Researcher: The target combines histone H5 with human double-stranded RNA-specific adenosine deaminase: GSHMASHPTYSEMIAAAIRAEGEGGGSSRQSIQAYIKSHYKVGHNKKEINRVLYSLLAAGVLKQTKGVPGSWALAK

The starting nanobody is: DVQLVESGGGSVQAGGSLRLSCAASGKTSGLRMVGWFRQAPGKEREGVAAGDLKDGTTYYADSVKGRFTVSLDNAENTVYLQMNSLKPEDTALYYCAASRFPFSSVSAPELYAYWGQGTQVTVSS

Folding the sequences together gives this model.
């Protein structure tokens, strides 16, 4: 039979990647991308991951850690 | 820029029903997901149910599936949680939460930017 959707939404996958790394210093975009590629059936969607990261930042769902450019963490 | 107000909580005997309401006001036009969460004393907040405001898809935690139903009233900017066959284990402070991002499940509370103050549900045996 046909498969259901093969992955969660990008917001959900990004949060899972950050949580799985577990570091207090945050996750790099590259580590988030690598986690998503290895754990989900999501081809090469690097542009979408980056777009969603900045949207989540603007909404206050994510933050960038101090003194580490491009380091992403859950705001709470 | 979004306020959420829950109502409809109360005390009920096991097997009973309650309907919770979540009224949204402010800049509501961009909201995508509304979720219901609950927290019992000494426990972590857990997801209960959620609805996608764009397509009407609903999601439920396994513990409430078949007993709880989310419904949407776009005209009133209100989301409802109908809770049937209530059990003492459902006793908790229930929160409404909202996000501007799509989910394919109830998802984690960290993904919801807007939160109500909560309404207490108490189910006695």
């Amino acid at each position: 039979g046909s498969h259901m959707a093969s992955h969660p939404t990008y917001s959900e996958m990004i949060a899972a990647a950050i949580r799985a790394e577990g570091e207090g210093g945050g996750s790099s975009r590259q580590s988030i991308q690598a986690y998503i590629k290895s754990h989900y059936k999501v081809g090469h969607n690097k542009k979408e991951i980056n777009r969603v990261l900045y949207s989540l930042l603007a909404a206050g769902v994510l933050k960038q850690t101090k003194g580490v450019p491009g380091s992403w963490a859950l705001a709470k | 820029d979004v306020q959420l107000v829950e109502s409809g909580g109360g005390s009920v005997q096991a097997g009973g029903s309650l309907r919770l309401s979540c009224a949204a006001s402010g800049k509501t036009s961009g909201l995508r997901m509304v979720g219901w969460f609950r927290q019992a004393p000494g426990k972590e907040r857990e997801g209960v149910a959620a609805g996608d405001l764009k397509d009407g898809t609903t999601y439920y935690a396994d513990s409430v599936k078949g007993r709880f139903t989310v419904s949407l009233d776009n005209a009133e900017n209100t989301v409802y949680l109908q809770m049937n066959s209530l059990k003492p284990e459902d006793t908790a402070l229930y929160y409404c939460a909202a996000s501007r991002f799509p989910f394919s499940s109830v998802s984690a509370p960290e993904l919801y930017a807007y939160w109500g103050q909560g309404t207490q549900v108490t189910v006695s045996s």

Where do they meet?

Modeller: The site includes target Ser11, Glu12, Ala15, Ala16, Arg19, Ser55, Leu56 and Ala59 in helices, Leu74 on a strand, and a loop from His7 to Thr9. The nanobody engages it through CDR3, which contains binder residues 101 to 112. Every structure and outcome here is computed rather than measured.

Researcher: What happens with F103A and L111R?

Modeller: Binder Phe103 and Leu111 both rest against target Ser11 and Glu12, and the leucine also reaches Ala15. Computed binding goes down sharply, with no reliable pose. Lost nonpolar packing is a likely cause, but either mutation could be responsible.

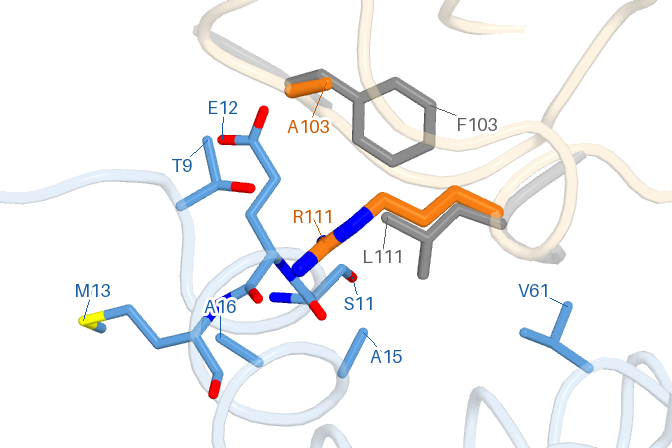
F103A and L111R overlaid on the parent's pose near target Ser11, Glu12 and Ala15, with old side chains gray, new ones orange and target residues blue. Each close-up shows one of several predicted models, with close polar atoms joined by dashes; the description keeps to bonds found in a majority of the models.

Researcher: And P102S with A108W?

Modeller: Pro102 makes a backbone hydrogen bond to target Thr9, and Ala108 grazes Arg19. The pair is predicted to be neutral, so the starting design remains the parent. Ser102 keeps the bond and Trp108 covers target Glu12, Ala15, Ala16 and Arg19, while binder Ser107 loses its Glu12 contacts. Gains and losses may cancel.

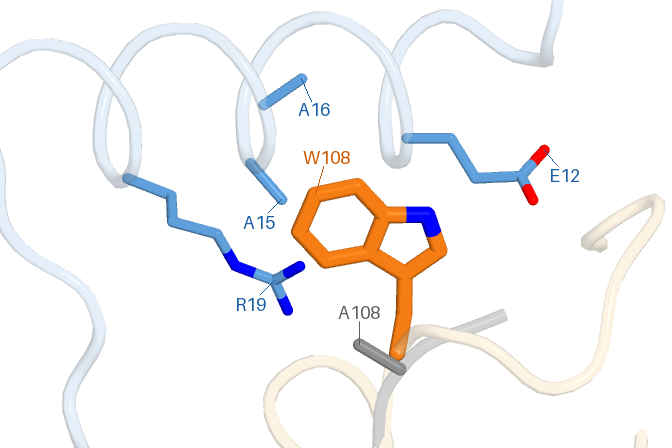
A108W beside target Glu12, Ala15, Ala16 and Arg19.

Researcher: What about S107Y?

Modeller: Ser107 sits against target Glu12 and hydrogen-bonds to it. This variant scores far below the parent and cannot be placed confidently. The ring may be too bulky here.

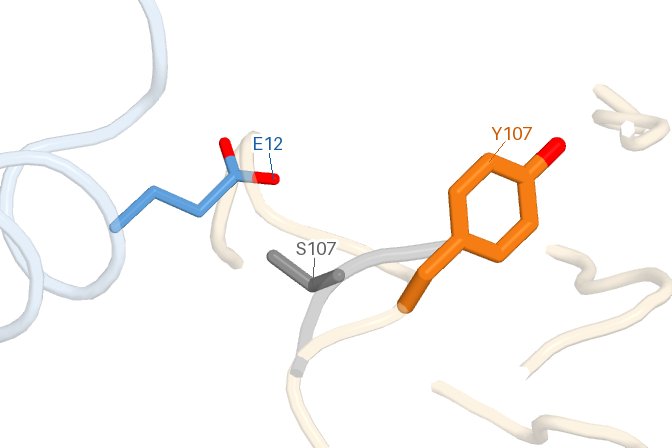
S107Y overlaid on the parent's pose beside target Glu12.

Researcher: How do S104R and A108S fare?

Modeller: Ser104 hydrogen-bonds to target Glu12 through backbone and side chain, while Ala108 brushes Arg19. The pair is predicted to be beneficial and becomes the parent. Arg104 keeps the backbone bond, lies against target Ala5 and Thr9, and hydrogen-bonds to the His7 and Pro8 backbones. Ser108 has no lasting contact, Pro102 gains packing on Thr9, and Ser107 loses its Glu12 bond. Arginine's reach plausibly helps, although this variant does not separate the mutations.

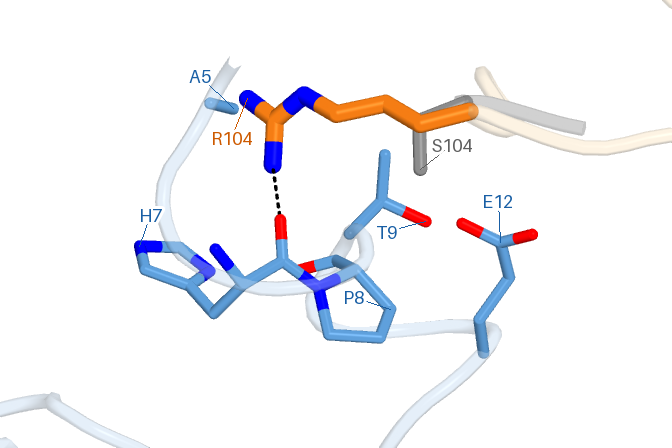
S104R among target Ala5, His7, Pro8, Thr9 and Glu12.

Researcher: What do F103L and L111P do?

Modeller: Phe103 now touches target Glu12, and Leu111 meets Ser11, Glu12 and Ala15. Together the mutations are predicted to be very harmful, and no dependable pose emerges. Proline could distort the loop, or leucine could be a poor substitute for the ring.

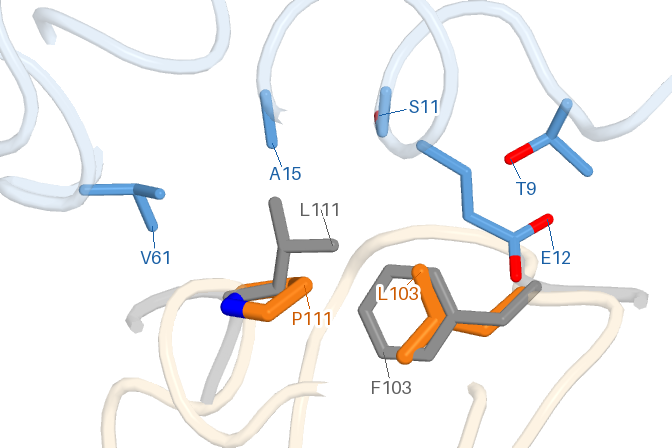
F103L and L111P overlaid on the parent's pose near target Ser11, Glu12 and Ala15.

Researcher: And P102S alone?

Modeller: Pro102 has both packing and a backbone bond with target Thr9. Computed binding goes down steeply. Serine retains only the bond, and binder Ser105 loses its backbone bond to Glu12. Proline's ring may supply useful contact and loop stiffness.

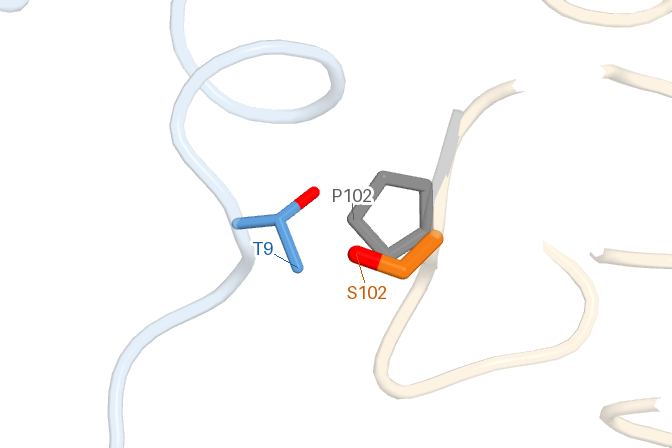
P102S beside target Thr9.

Researcher: What about R104T with Y112Q?

Modeller: Arg104 contacts target Ala5, His7, Pro8, Thr9 and Glu12, whereas Tyr112 has no steady partner on the target. The variant scores far below the parent, with no trustworthy pose. Threonine lacks arginine's reach, but losing the tyrosine could also matter.

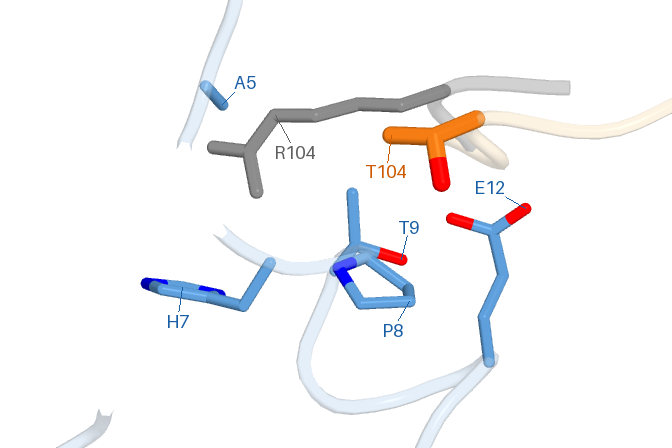
R104T overlaid on the parent's pose near target His7, Pro8, Thr9 and Glu12.

Researcher: And P102S together with S108W?

Modeller: Pro102 holds target Thr9, while Ser108 makes no consistent contact. Computed binding goes up, making this the parent. Ser102 keeps the backbone bond, and Trp108 spreads over target Glu12, Ala15, Ala16 and Arg19. Phe103 regains Ser11, while Arg104 loses its Pro8 bond and Ser107 its Glu12 packing. Since P102S alone is deleterious, tryptophan earns the credit, probably because the small alanines leave room for its broad ring against the helix.

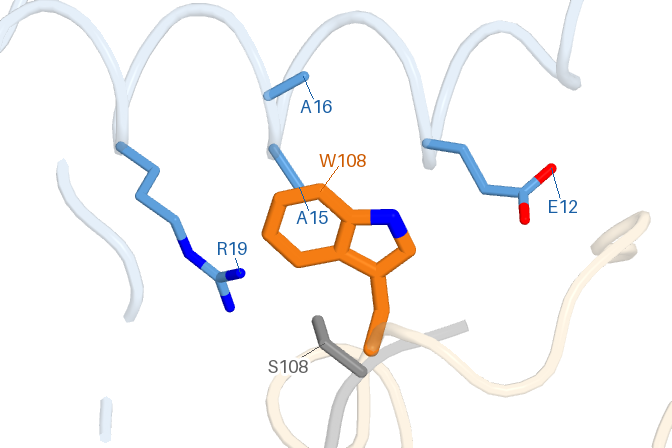
S108W beside target Glu12, Ala15, Ala16 and Arg19.

Researcher: What does Y112V do?

Modeller: Tyr112 has no persistent target contact. The mutation is predicted to be strongly deleterious, leaving the pose uncertain. Contacts do not explain this, though the tyrosine may support the shape of CDR3.

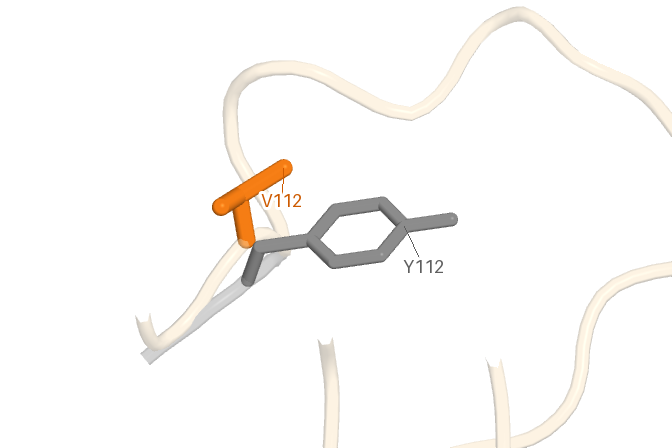
Y112V, with no target residue close enough to draw.

Researcher: How about W108A and E110G?

Modeller: Trp108 covers the target helix from Glu12 to Arg19, and Glu110 forms a salt bridge with Arg19 while touching Leu74. This variant scores far below the parent and has no convincing pose. Removing both the ring and the charge probably leaves that helix poorly held.

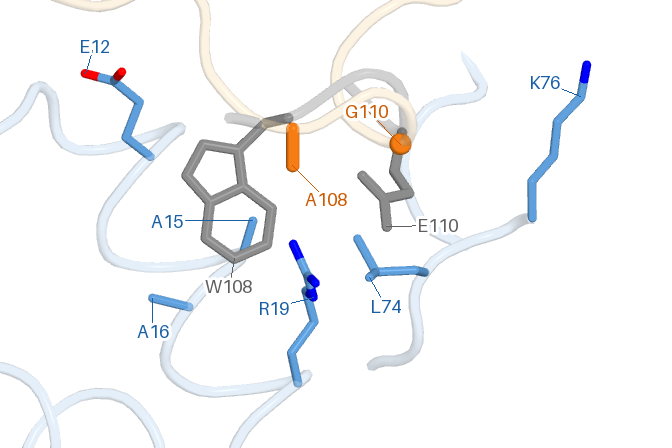
W108A and E110G near target Ala15, Ala16, Arg19 and Leu74.

Researcher: And R104S with W108S?

Modeller: Arg104 contacts target Ala5, His7 through Thr9, and Glu12, while Trp108 lies along the helix. Computed binding goes down greatly, and the binder's placement is unresolved. Serines are presumably too short to span these surfaces.

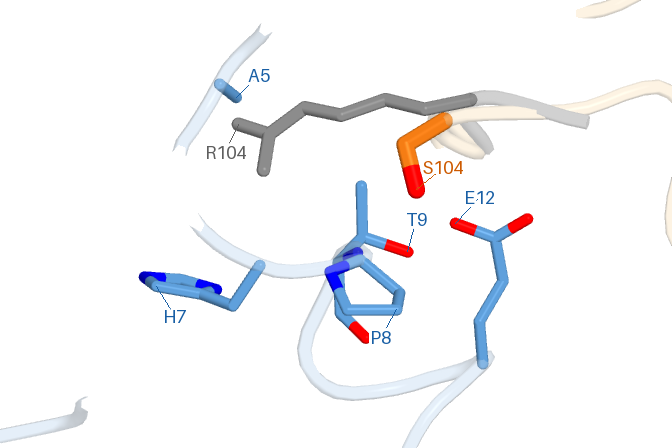
R104S overlaid on the parent's pose near target Ala5, His7, Pro8, Thr9 and Glu12.

Researcher: What happens with S102E?

Modeller: Ser102 offers only a backbone bond to target Thr9. The mutation is predicted to be helpful and is carried forward. Glu102 keeps that bond and packs against Thr9, as proline did. With no salt bridge appearing, restored packing is the likelier explanation.

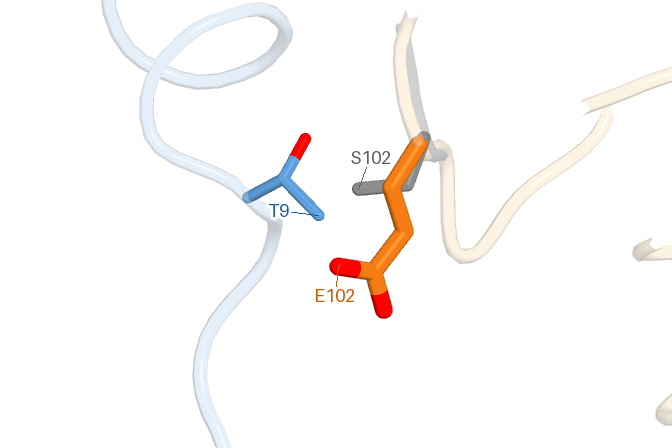
S102E beside target Thr9.

Researcher: What about R104S with W108G?

Modeller: Arg104 bonds to target His7 and Glu12 and leans on Thr9, while Trp108 covers the helix. The pair is predicted to be very harmful. Ser104 bonds only to Glu12, Gly108 has no stable contact, and Phe103 loses Ser11. Binder Ser107 regains its Glu12 contacts and binder Asp55 bonds to the backbone of target Gly1, but these apparently cannot replace the large side chains.

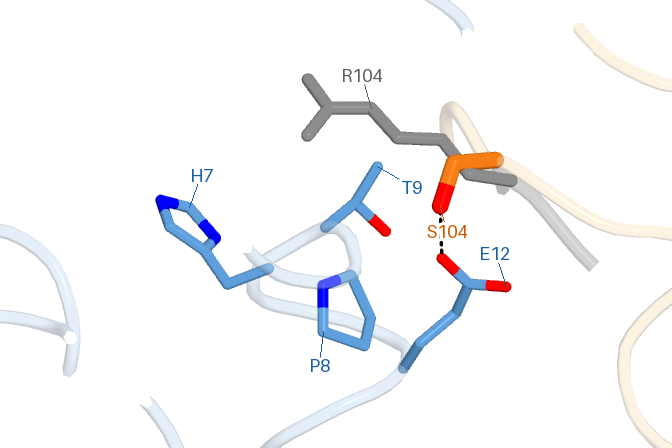
R104S near target His7, Pro8, Thr9 and Glu12.

Researcher: And S29F with R104S?

Modeller: Binder Ser29, in CDR1, has no regular target contact, while Arg104 engages His7, Thr9 and Glu12. The variant scores below the parent. Phe29 finds no steady partner either, and Ser104 bonds only to Glu12. Losing the target loop is the probable cost, though an effect of S29F cannot be excluded.

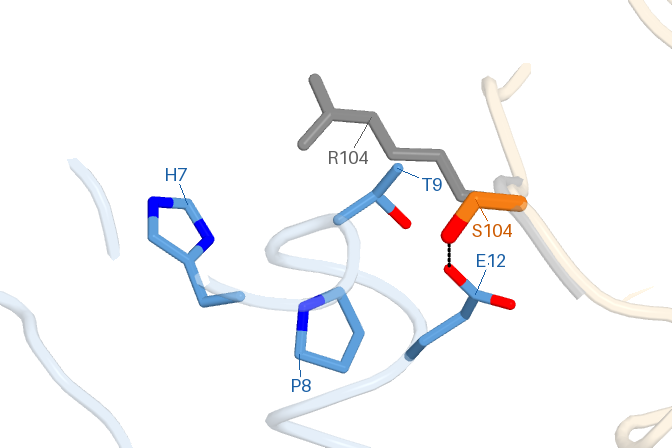
R104S beside target His7, Pro8, Thr9 and Glu12.

Researcher: How does W108G fare alone?

Modeller: Trp108 rests on target Glu12, Ala15, Ala16 and Arg19. Computed binding goes down. Glycine gives up that packing and Phe103 loses Ser11, although Ser107 recovers its Glu12 bond. The drop is smaller than when R104S accompanies it, suggesting that tryptophan and arginine each contribute.

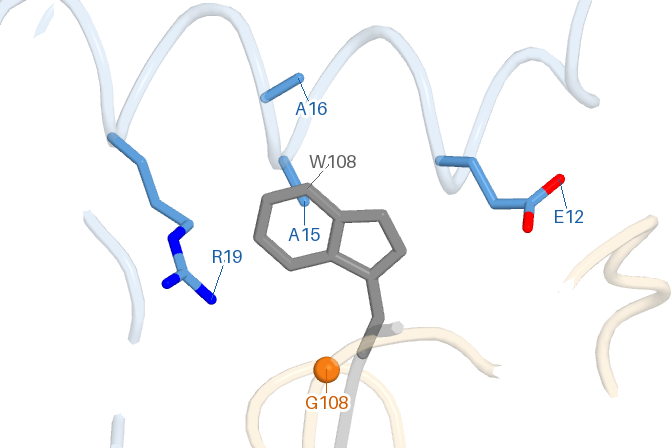
W108G beside target Glu12, Ala15, Ala16 and Arg19.

Researcher: What about Y112N?

Modeller: In this parent, Tyr112 just grazes target Val61. The variant scores far below it, without a reliable pose. So slight a contact hardly explains the loss, and as with valine, the ring may be needed to support the loop.

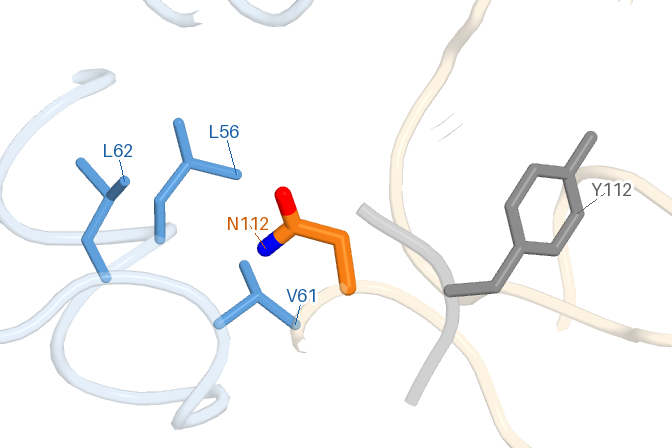
Y112N overlaid on the parent's pose near target Leu56, Val61 and Leu62.

Researcher: And E110Y?

Modeller: Glu110 pairs with the charge of target Arg19 and touches Leu74. The mutation is predicted to be strongly deleterious. Tyr110 packs against both and hydrogen-bonds to Arg19, but the salt bridge is gone and Trp108 loses its Arg19 contact. A neutral ring seems a poor replacement for the carboxylate.

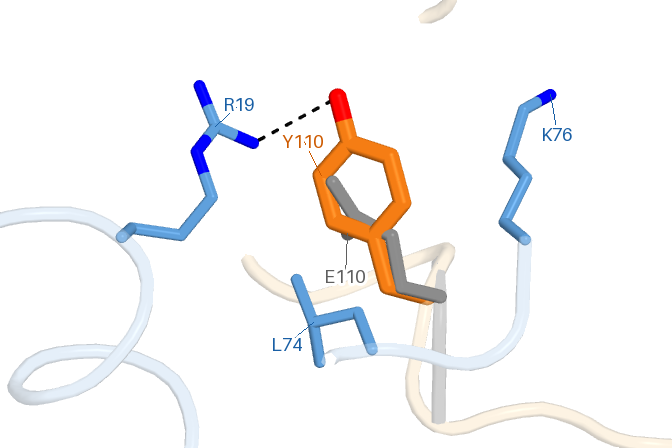
E110Y near target Arg19, Leu74 and Lys76.

Researcher: Which design comes out best overall?

Modeller: The one carrying P102E, S104R and A108W relative to the start. It scores far above the starting design, with a confidently predicted interface: DVQLVESGGGSVQAGGSLRLSCAASGKTSGLRMVGWFRQAPGKEREGVAAGDLKDGTTYYADSVKGRFTVSLDNAENTVYLQMNSLKPEDTALYYCAASRFEFRSVSWPELYAYWGQGTQVTVSS

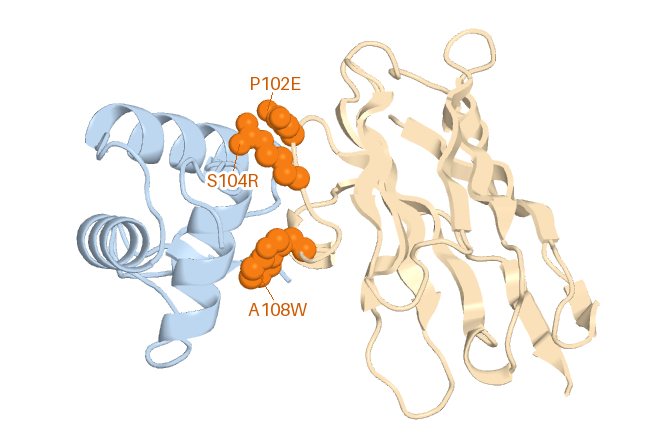
The final complex, with the target pale blue, the binder pale orange and side chains differing from the start as orange spheres.

Researcher: What does this target want from a binder?

Modeller: The predictions favor a CDR3 that holds both the target's Ser11 to Arg19 helix and the loop before it. On the helix, they favor a broad ring, Trp108, over Ala15 and Ala16, and an acidic Glu110 facing Arg19. At the loop, they favor a long hydrogen-bond donor, Arg104, reaching the His7 backbone, and a residue at 102 that packs on Thr9, such as glutamate or proline.

Binder Phe103 and Leu111 add nonpolar packing around Ser11 and Glu12, though they are only mutated together. Phe101 lies against target Ser55, Leu56 and Ala59, and Ser105 hydrogen-bonds to Glu12, but no variant tests either. The predictions disfavor serine at 102, small residues at 104 and 108, tyrosine at 107 or 110, and replacing Tyr112 with valine or asparagine, even though it scarcely meets the target.